The target is a nickel transporter from Methanosarcina, and the sequence used may represent a single domain of it. The binding site consists mostly of loops, with a few residues from neighbouring strands.

Target sequence: MMQKASQKEAFSPFFPEDLPDIVRGHEIWIEHSMQNVSPGDPVACVLCFGHNMKSDKAVQVKKVSPAIFSALGENRTVEVSTAEDHLLMQFIPTFAGYHTIGVEYDGGILNLPHPGLEGPKYYQQYTKTILPVCQVRNCQVEWIYQTISDLIVGHELEIIPLGYRRYKVGEHILLKILYDGHGLPEATVYGIHSGNQEKPLERTTDQKGMVEFELEKDGKWMFKVGHRDPEKGVKGLYDKKVMTATFTIMNVGE

The binder is a 123-residue nanobody (VHH) with this starting sequence: QLQLQESGPGLVKPSETLSLTCTVSGGSIKILGYALGWIRQPPGKGLEWIGHIFYRGFTFYNPSLENRVTISVDTSKNQFSLKLSSVTAADTAVYYCARVLVLGVFTRSFDVRGQGTLVTVSS

Predicted complex (target, then binder):
């Protein structure tokens, strides 16, 4: 009578070389659609939870720690509310400059059934995006001030965009991956375009933790890196930490 | 209003370890978005960055000093510390603790700084 159309790949023990779908399948990221934001303008961003820019559901507000950072001003509080399938984050910037919007997500201790990954793990996730806030329309001539977008906020796993600017198709974004404050060598980083989520770009960091991507399409991009650390296990609770960090850019232009 | 105060011995013998503590008041050091750092100024010279730590224990050190430097944090006491081993007369300087905005791997900005404490390395 009822046809069962199940997705068996998430529950199959016969994909031993693959990570559990939950570990690989879900991360947090930030999106917004603001183009020209000035001090005093209300800003709304969404915090998404899903896979490769495909949103699934809202995470619990109590599990997230959002904040706004800037090299030119004090950190700000962010108002957070739950929408149907995302969290809404709102603030009003009071000064010009790059604003880094960051979120930590406590995924908790989970014991996911996967061959070769037995035992409980502690899952933590991080995300950042940059919002340019400009006193002058188009902001191009003001880049030479110390409005640096590469602020290191101190996430345990952190993606740092170097030389951040308004990108056009064909330009390269340079990223540095930090783990515990140090460049993370030989890490796999994925670049996902929102319109081609099944074909992520894949690059590996160099000995300084650096990697770059050509932005082949206009619009929204997410960069994602994972890291597992068995040396951060806690006896009796979990045997390693599993971390994911993302960084999004909203406005790659033609 | 955040205030930082250095404390520690003002005289250290050569080959021993220089040890300083920074006590922070007027706000918690358990906050993301900045780091906690040490800088020094040798007599007649400019400021030299020693290193910094994020409150979770992530450290960056000046490469010229990294084999002799340890920076640590004690969030329960709202303090962070500097240890510099194997000191010589060249380590005589005014030492400052600071709140640091870390901008990429090339740039650090010190937005709140202590008054400084002179440490003399002498027999």
């Amino acid at each position: 009578m009822m046809q069962k159309a199940s997705q068996k790949e998430a529950f199959s023990p016969f994909f031993p070389e693959d990570l559990p779908d939950i570990v690989r399948g879900h991360e947090i990221w930030i999106e917004h659609s603001m183009q020209n934001v000035s001090p005093g303008d209300p800003v709304a961003c969404v915090l998404c939870f899903g896979h490769n820019m495909k949103s699934d559901k809202a995470v619990q507000v109590k599990k997230v720690s959002p904040a706004i950072f800037s090299a030119l001003g004090e950190n700000r509080t962010v108002e957070v509310s739950t929408a149907e399938d995302h969290l809404l984050m709102q603030f009003i910037p009071t000064f010009a400059g790059y604003h880094t919007i960051g979120v930590e997500y406590d995924g908790g201790i989970l014991n996911l059934p996967h061959p070769g990954l037995e035992g409980p793990k502690y899952y933590q996730q991080y995300t950042k995006t940059i919002l340019p806030v400009c006193q002058v329309r188009n902001c191009q001539v003001e880049w030479i001030y110390q409005t640096i977008s590469d602020l290191i906020v101190g996430h345990e796993l952190e993606i740092i965009p170097l030389g951040y600017r308004r990108y056009k198709v064909g330009e390269h974004i340079l990223l540095k991956i930090l783990y515990d404050g140090h460049g993370l060598p030989e890490a796999t980083v994925y670049g996902i375009h929102s319109g081609n989520q099944e074909k992520p770009l894949e690059r590996t960091t160099d000995q300084k933790g650096m990697v770059e991507f050509e932005l082949e399409k206009d619009g929204k991009w997410m960069f994602k890196v994972g890291h597992r650390d068995p040396e951060k296990g806690v006896k009796g609770l979990y045997d390693k930490k599993v971390m994911t960090a993302t960084f999004t850019i909203m406005n790659v232009g033609e | 209003q955040l205030q930082l105060q250095e404390s520690g011995p003002g005289l250290v013998k050569p080959s021993e370890t220089l040890s300083l503590t920074c006590t922070v008041s007027g706000g918690s050091i358990k906050i993301l978005g900045y780091a906690l750092g040490w800088i020094r100024q040798p007599p007649g010279k400019g400021l030299e960055w020693i290193g910094h730590i994020f409150y979770r224990g992530f450290t960056f050190y000046n490469p010229s000093l990294e084999n002799r430097v340890t920076i640590s944090v004690d969030t329960s006491k709202n303090q962070f510390s500097l240890k510099l081993s194997s000191v010589t007369a060249a380590d005589t300087a005014v030492y400052y603790c600071a709140r640091v905005l870390v901008l990429g791997v090339f740039t650090r900005s010190f937005d709140v700084r202590g008054q400084g404490t002179l440490v003399t390395v002498s027999s």

Residues are numbered sequentially along each chain, not by an antibody scheme. All structures and all effects on binding described here come from computation, not experiment.

The site centres on the target loop from Ile148 to Glu156. In the starting model, all three binding loops of the nanobody (CDR1, CDR2 and CDR3) meet this segment, and binder Gly33, Val102 and Gly104 hydrogen-bond to it backbone to backbone. Each mutant is compared with the baseline, the best design up to that point.

## Mutant 1: position 60

Changing phenylalanine 60 to asparagine in CDR2 is expected to enhance affinity. The phenylalanine rests against target Gly181, whereas the asparagine only grazes Gly181 and His182. A small polar side chain may suit this polar loop better than an aromatic ring, although such light contacts do not establish the cause. The substitution is carried forward.

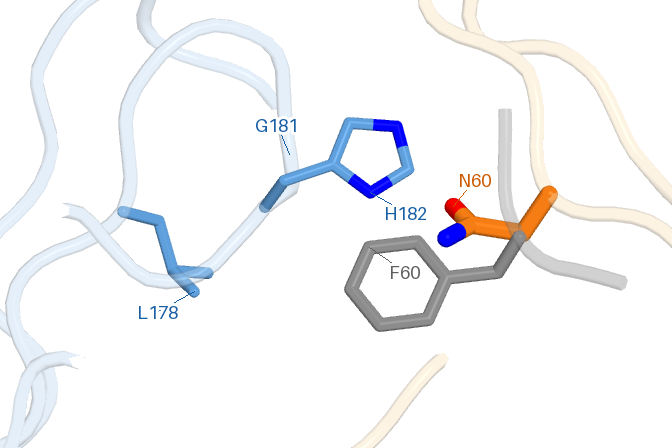
Phenylalanine 60 to asparagine, with the old side chain in gray, the new one in orange, and target Leu178, Gly181 and His182 in blue. The close-ups each come from a single predicted structure, whose polar contacts are dashed; the text follows the consensus of the predictions, so the two can differ.

## Mutant 2: positions 106 and 107

With phenylalanine 106 to aspartate and threonine 107 to glutamate, both in CDR3, the modelled interface improves. Binder Phe106 hardly reaches target Lys176, but Asp106 forms a salt bridge with it, and the backbone of binder Gly104 gains a hydrogen bond to the same lysine. Position 107 has no persistent target contact before or after. The new charge pair is the likeliest explanation, though the substitutions are not tested separately. Both enter the baseline.

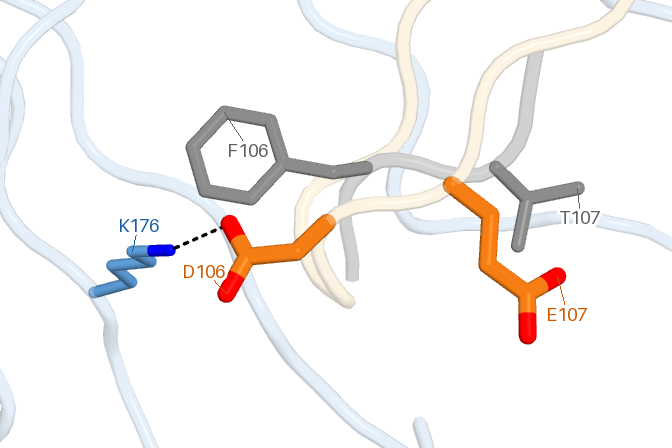
Phenylalanine 106 to aspartate and threonine 107 to glutamate, shown with target Lys176.

## Mutant 3: positions 32 and 102

The combination of leucine 32 to asparagine in CDR1 and valine 102 to phenylalanine in CDR3 is far inferior by the score. The mutant cannot be placed reliably on the target. In the baseline, binder Leu32 lies against target Phe69 and Gly154, while binder Val102 touches target Ile152 and pairs with its backbone. Lost hydrophobic contact at one position or added bulk at the other could be responsible. Neither substitution is kept.

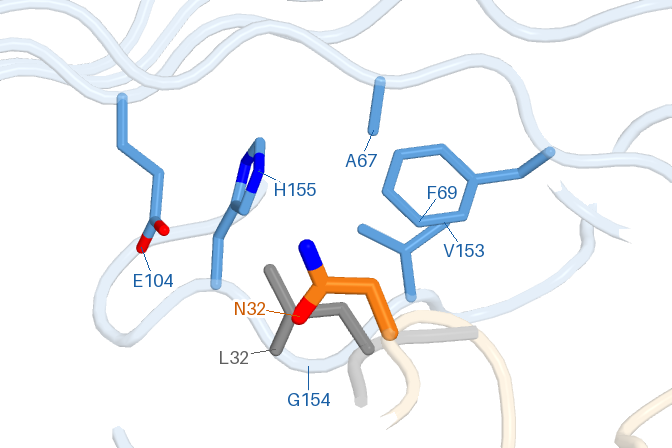
Leucine 32 to asparagine, overlaid on the baseline pose near target Phe69, Glu104, Val153 and Gly154.

## Mutant 4: positions 56 and 58

Two CDR2 substitutions, arginine 56 to asparagine and phenylalanine 58 to arginine, are expected to reduce affinity greatly. No dependable binding mode emerges. The pair removes both the arginine that forms a salt bridge with target Glu104 and the ring that lies against target Glu156 and Asp180, and either loss may matter. The baseline stands.

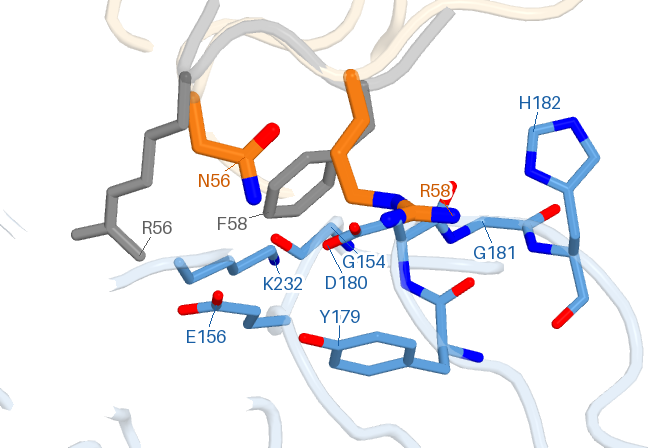
Arginine 56 to asparagine and phenylalanine 58 to arginine, overlaid on the baseline pose near target Gly154, Glu156 and Asp180.

## Mutant 5: positions 33 and 106

When glycine 33 to alanine in CDR1 accompanies aspartate 106 to threonine in CDR3, the modelled interface deteriorates sharply. Binder Ala33 keeps the backbone hydrogen bond to target Val153 and packs against Val153 and Phe69. However, binder Leu32 and Phe54 lose contact with target Gly154 and Val153, respectively, which suggests crowding by the added methyl group. Target Lys176 also loses its salt bridge and its hydrogen bond to binder Gly104. Both regions may contribute, and the mutant is set aside.

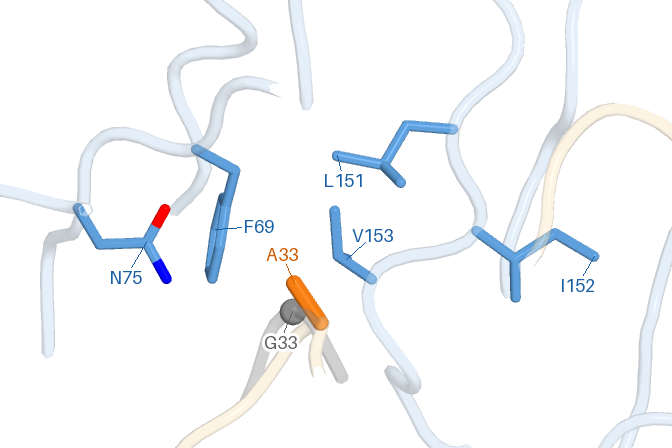
Glycine 33 to alanine, with target Phe69, Ile152 and Val153.

## Mutant 6: positions 36 and 56

Leucine 36 to tryptophan, paired with arginine 56 to asparagine, gives a mutant that is markedly inferior by the score. Its position on the target is uncertain. Binder Leu36 has no lasting target contact, so a tryptophan there might act by disturbing the nanobody's own packing. Loss of the salt bridge to target Glu104 is also a plausible cause. The baseline is unchanged.

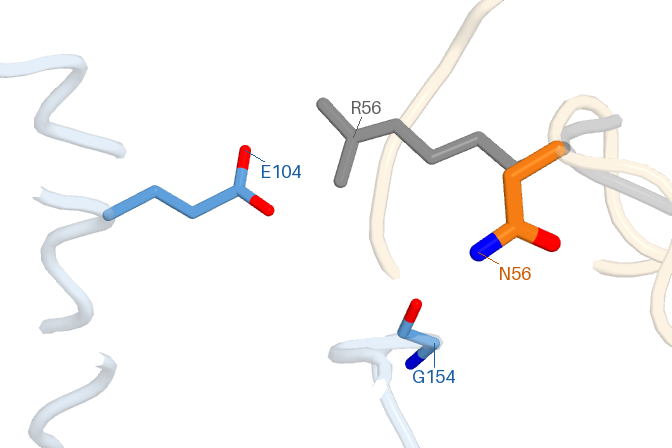
Arginine 56 to asparagine, superimposed on the baseline pose beside target Glu104 and Gly154.

## Mutant 7: positions 31 and 109

The mutant carrying isoleucine 31 to glutamine in CDR1 and serine 109 to arginine in CDR3 is superior by the score. Binder Ser109 makes no regular contact, whereas the longer Arg109 reaches target Ile148, probably through the aliphatic part of its side chain. Neither residue at position 31 engages the target consistently. The added packing may account for the gain, but a contribution from the glutamine cannot be excluded. Both substitutions are carried forward.

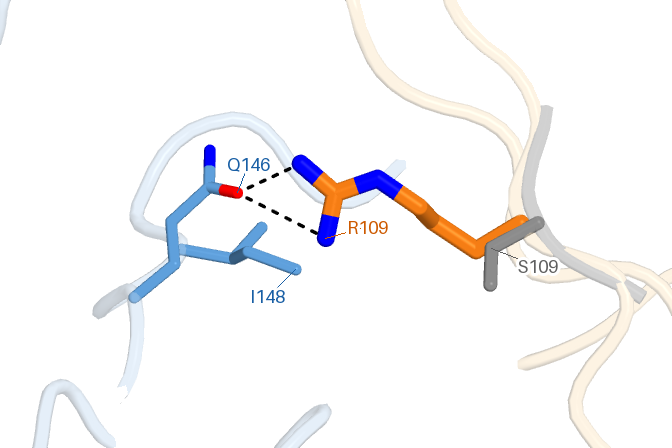
Serine 109 to arginine, with target Gln146 and Ile148.

## Mutant 8: positions 31 and 56

Reverting glutamine 31 to isoleucine while changing arginine 56 to asparagine is expected to reduce affinity severely. The model yields no trustworthy arrangement of the complex. Because earlier baselines form a defined interface with binder Ile31, the missing salt bridge between binder Arg56 and target Glu104 is the more likely cause. The baseline retains Gln31 and Arg56.

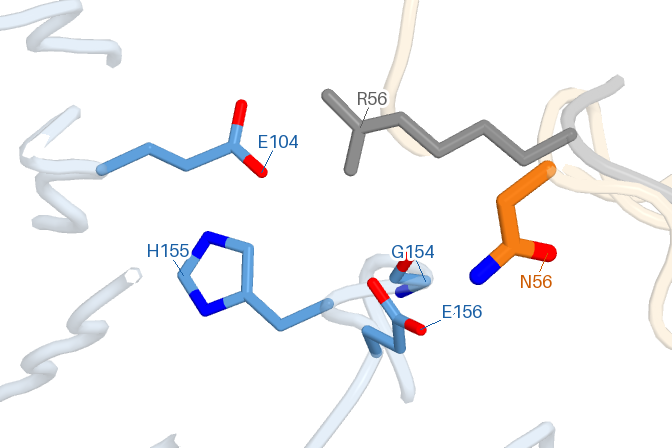
Arginine 56 to asparagine, placed on the baseline pose with target Glu104, Gly154, His155 and Glu156.

## Mutant 9: positions 32 and 106

With leucine 32 to histidine and aspartate 106 to tryptophan, the modelled interface deteriorates substantially. Binder Leu32 sits among target Phe69, Glu104, Val153 and Gly154, while the more polar histidine only brushes target Phe69, Gly73 and Asn75. The tryptophan lies against target Lys176 but cannot pair with its charge. Close packing and a salt bridge are lost together, so their effects cannot be separated. Neither substitution is retained.

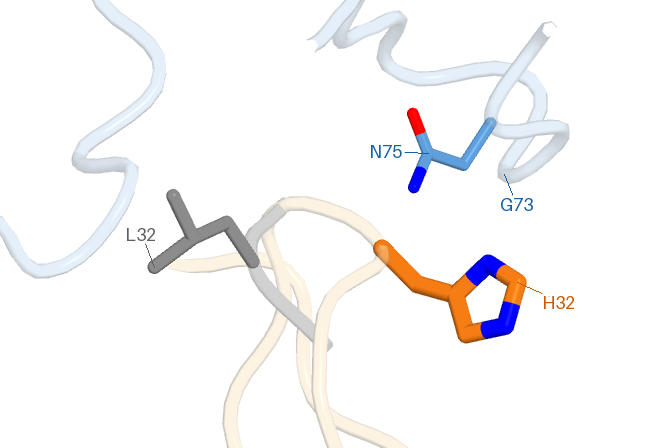
Leucine 32 to histidine near target Gly73 and Asn75, with the baseline binder overlaid on the mutant's pose.

## Mutant 10: position 58

Phenylalanine 58 to tyrosine leaves predicted affinity about the same. Either ring lies against target Glu156 and Asp180, so the added hydroxyl appears to be tolerated without contributing much. A new hydrogen bond from binder Gln31 to target Asn75 brings no evident net benefit. The baseline keeps phenylalanine.

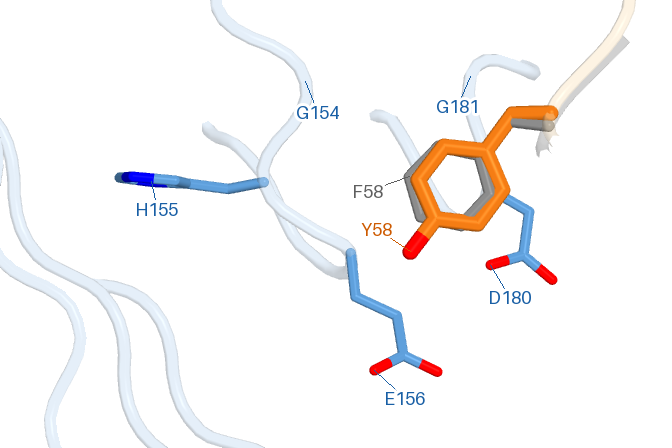
Phenylalanine 58 to tyrosine, with target Gly154, His155, Glu156 and Asp180.

## Mutant 11: position 102

On its own, valine 102 to phenylalanine is far inferior by the score. The phenylalanine preserves both the packing and the backbone hydrogen bond with target Ile152, but other contacts suffer. Binder Phe54 parts from target Val153, binder Phe58 exchanges target Glu156 for Gly181, and binder Gly104 loses a hydrogen bond to target Asp150. The larger ring seems to alter how CDR2 and CDR3 settle on the central loop, which may also help explain mutant 3. Valine stays.

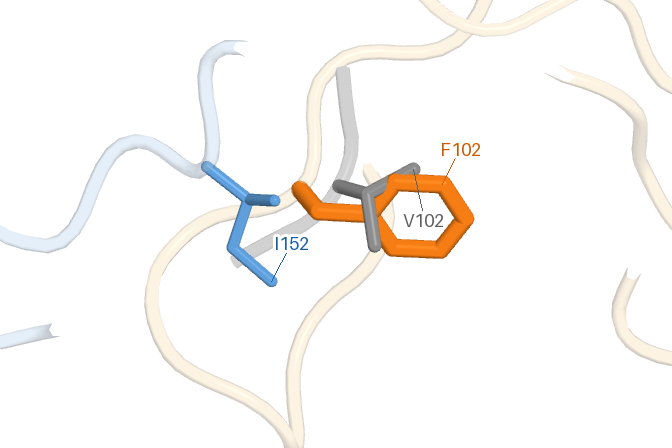
Valine 102 to phenylalanine, beside target Ile152.

## Mutant 12: positions 58 and 105

Together, phenylalanine 58 to serine in CDR2 and valine 105 to phenylalanine in CDR3 are expected to reduce affinity. The small serine still touches target Asp180 but no longer reaches Glu156. Binder Phe105 meets target Leu162 but lacks the valine's backbone hydrogen bond to target Asp150, and binder Gly104 loses its bond to target Lys176. The new hydrophobic contact apparently does not offset these losses, and the mutant is not adopted.

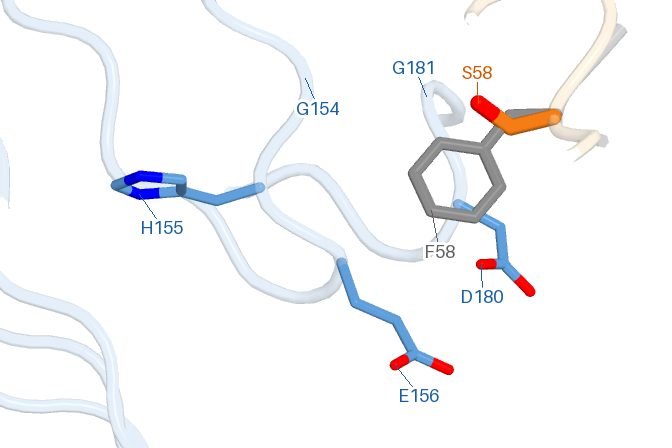
Phenylalanine 58 to serine, with target Glu156, Asp180 and Gly181.

## Mutant 13: position 105

After substitution of valine 105 to histidine, the modelled interface is about as good as before. The backbone hydrogen bond to target Asp150 persists, and the histidine side chain adds another to the same residue. The cost of removing water from these polar groups may cancel the benefit. The baseline keeps valine.

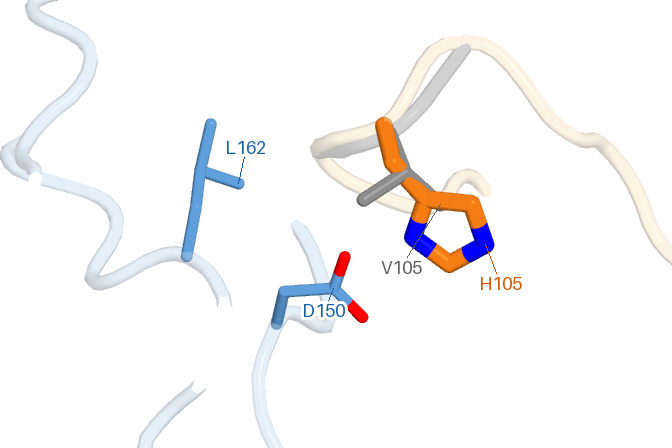
Valine 105 to histidine, with target Asp150 and Leu162.

## Mutant 14: positions 33 and 58

Glycine 33 to tyrosine with phenylalanine 58 to arginine is expected to reduce affinity strongly. The binder shifts on the target. Its Tyr33 lies against target Ala67 and Phe69, and the backbone hydrogen bond to target Val153 is gone. Binder Leu32 also loses target Gly154, and binder Thr59 loses its backbone bond to target His182.

The new arginine forms salt bridges with target Glu104 and Glu156 and a hydrogen bond to target Tyr126. These attractive contacts seem unable to compensate for the disturbed fit, although neither substitution is tested alone. Both are discarded.

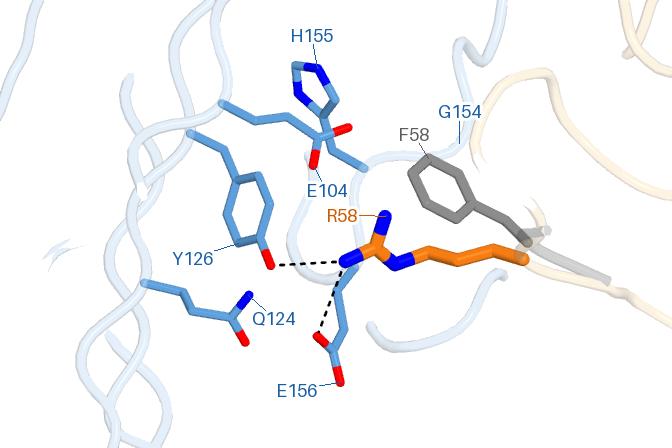
Phenylalanine 58 to arginine near target Glu104, Tyr126 and Glu156, with the baseline binder overlaid on the mutant's pose.

## Mutant 15: positions 34 and 105

Combining tyrosine 34 to valine in CDR1 with valine 105 to arginine in CDR3 makes the modelled interface deteriorate severely. Binder Tyr34 only skims target Val153, whereas Val34 packs against target Leu151. Binder Arg105 keeps the backbone bond to target Asp150 and adds a salt bridge to it. However, binder Leu32 leaves target Phe69 and Gly154, and binder Gly33 no longer bonds to target Val153. The tyrosine may support the shape of CDR1, though an effect of the arginine remains possible. The baseline stands.

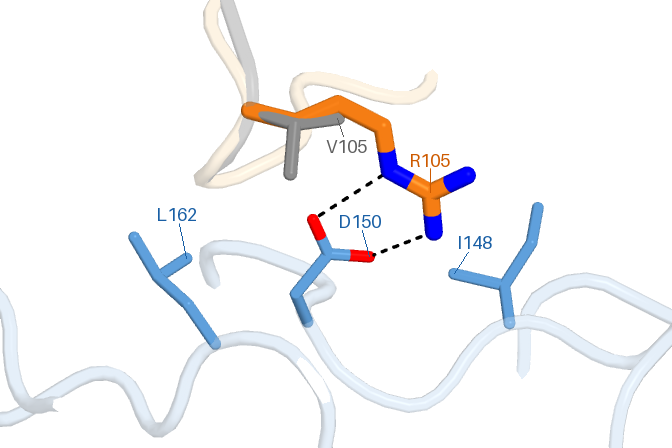
Valine 105 to arginine, with target Ile148, Asp150 and Leu162.

## Mutant 16: position 32

The single substitution of leucine 32 to tyrosine is greatly inferior by the score. The tyrosine still contacts target Phe69 and Glu104, and it gains packing with target His155 and a backbone hydrogen bond to target Asn75. It gives up the leucine's contacts with target Val153 and Gly154, which suggests that a compact, branched side chain fits against the central loop better than a long, flat one. Leucine is retained.

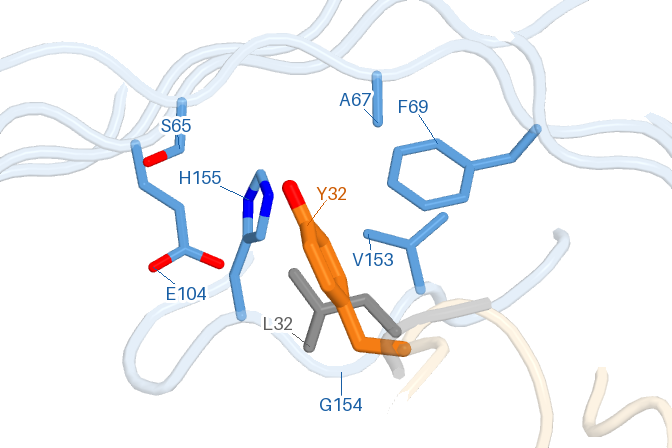
Leucine 32 to tyrosine, among target Phe69, Glu104, Val153, Gly154 and His155.

## Mutant 17: position 59

Threonine 59 to serine in CDR2 is expected to have little effect on affinity. Both residues hydrogen-bond to target His182 through the binder backbone, so the threonine's methyl group appears dispensable. The substitution is not carried forward.

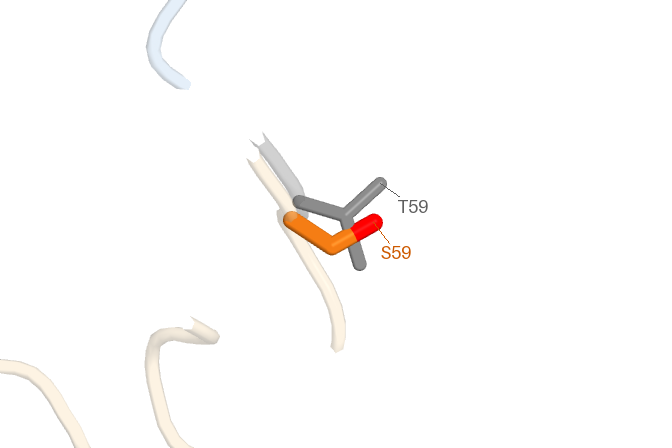
Threonine 59 to serine, with no target residue near enough to be shown.

## Final design

Mutant 7 is the best design overall and is far superior to the start by the score. It carries phenylalanine 60 to asparagine, phenylalanine 106 to aspartate, threonine 107 to glutamate, isoleucine 31 to glutamine and serine 109 to arginine. Its interface is predicted with confidence, and in this model binder Asn60 hydrogen-bonds to target His182 and to the backbone of target Gly181.

Final sequence: QLQLQESGPGLVKPSETLSLTCTVSGGSIKQLGYALGWIRQPPGKGLEWIGHIFYRGFTNYNPSLENRVTISVDTSKNQFSLKLSSVTAADTAVYYCARVLVLGVDERRFDVRGQGTLVTVSS

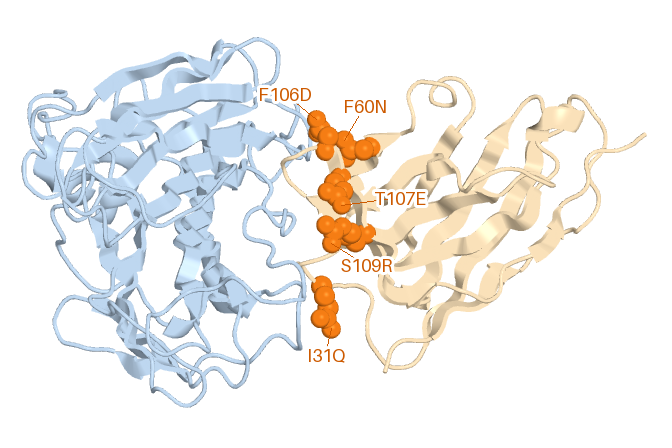
The whole final complex, with the target in pale blue, the binder in pale orange, and side chains that differ from the start as orange spheres.

## What the target asks of a binder

The predictions favor a binder that lies closely along the target's central loop, with binder Gly33, Val102 and Gly104 paired to the backbones of target Val153, Ile152 and Asp150, respectively. Hydrophobic packing from binder Leu32, Phe54, Leu101 and Leu103 surrounds these bonds. Single substitutions support leucine over tyrosine at position 32 and valine over phenylalanine at 102, while the preference for glycine at 33 rests on double mutants.

Around this core, the favored designs place binder Arg56 against target Glu104 and binder Asp106 against target Lys176, and they extend binder Arg109 to target Ile148, although none of these positions is varied alone. Binder position 58 accepts phenylalanine or tyrosine, and position 60 does better with a small polar asparagine than with phenylalanine. Serine at 59 and histidine at 105 are tolerated without gain.

The models argue against aromatic bulk at binder positions 32 and 102 and, less directly, against adding a side chain at 33 or removing the charge at 56 or 106. Extra salt bridges or hydrophobic contacts bring no predicted advantage in mutants that also lose their close fit to the central loop.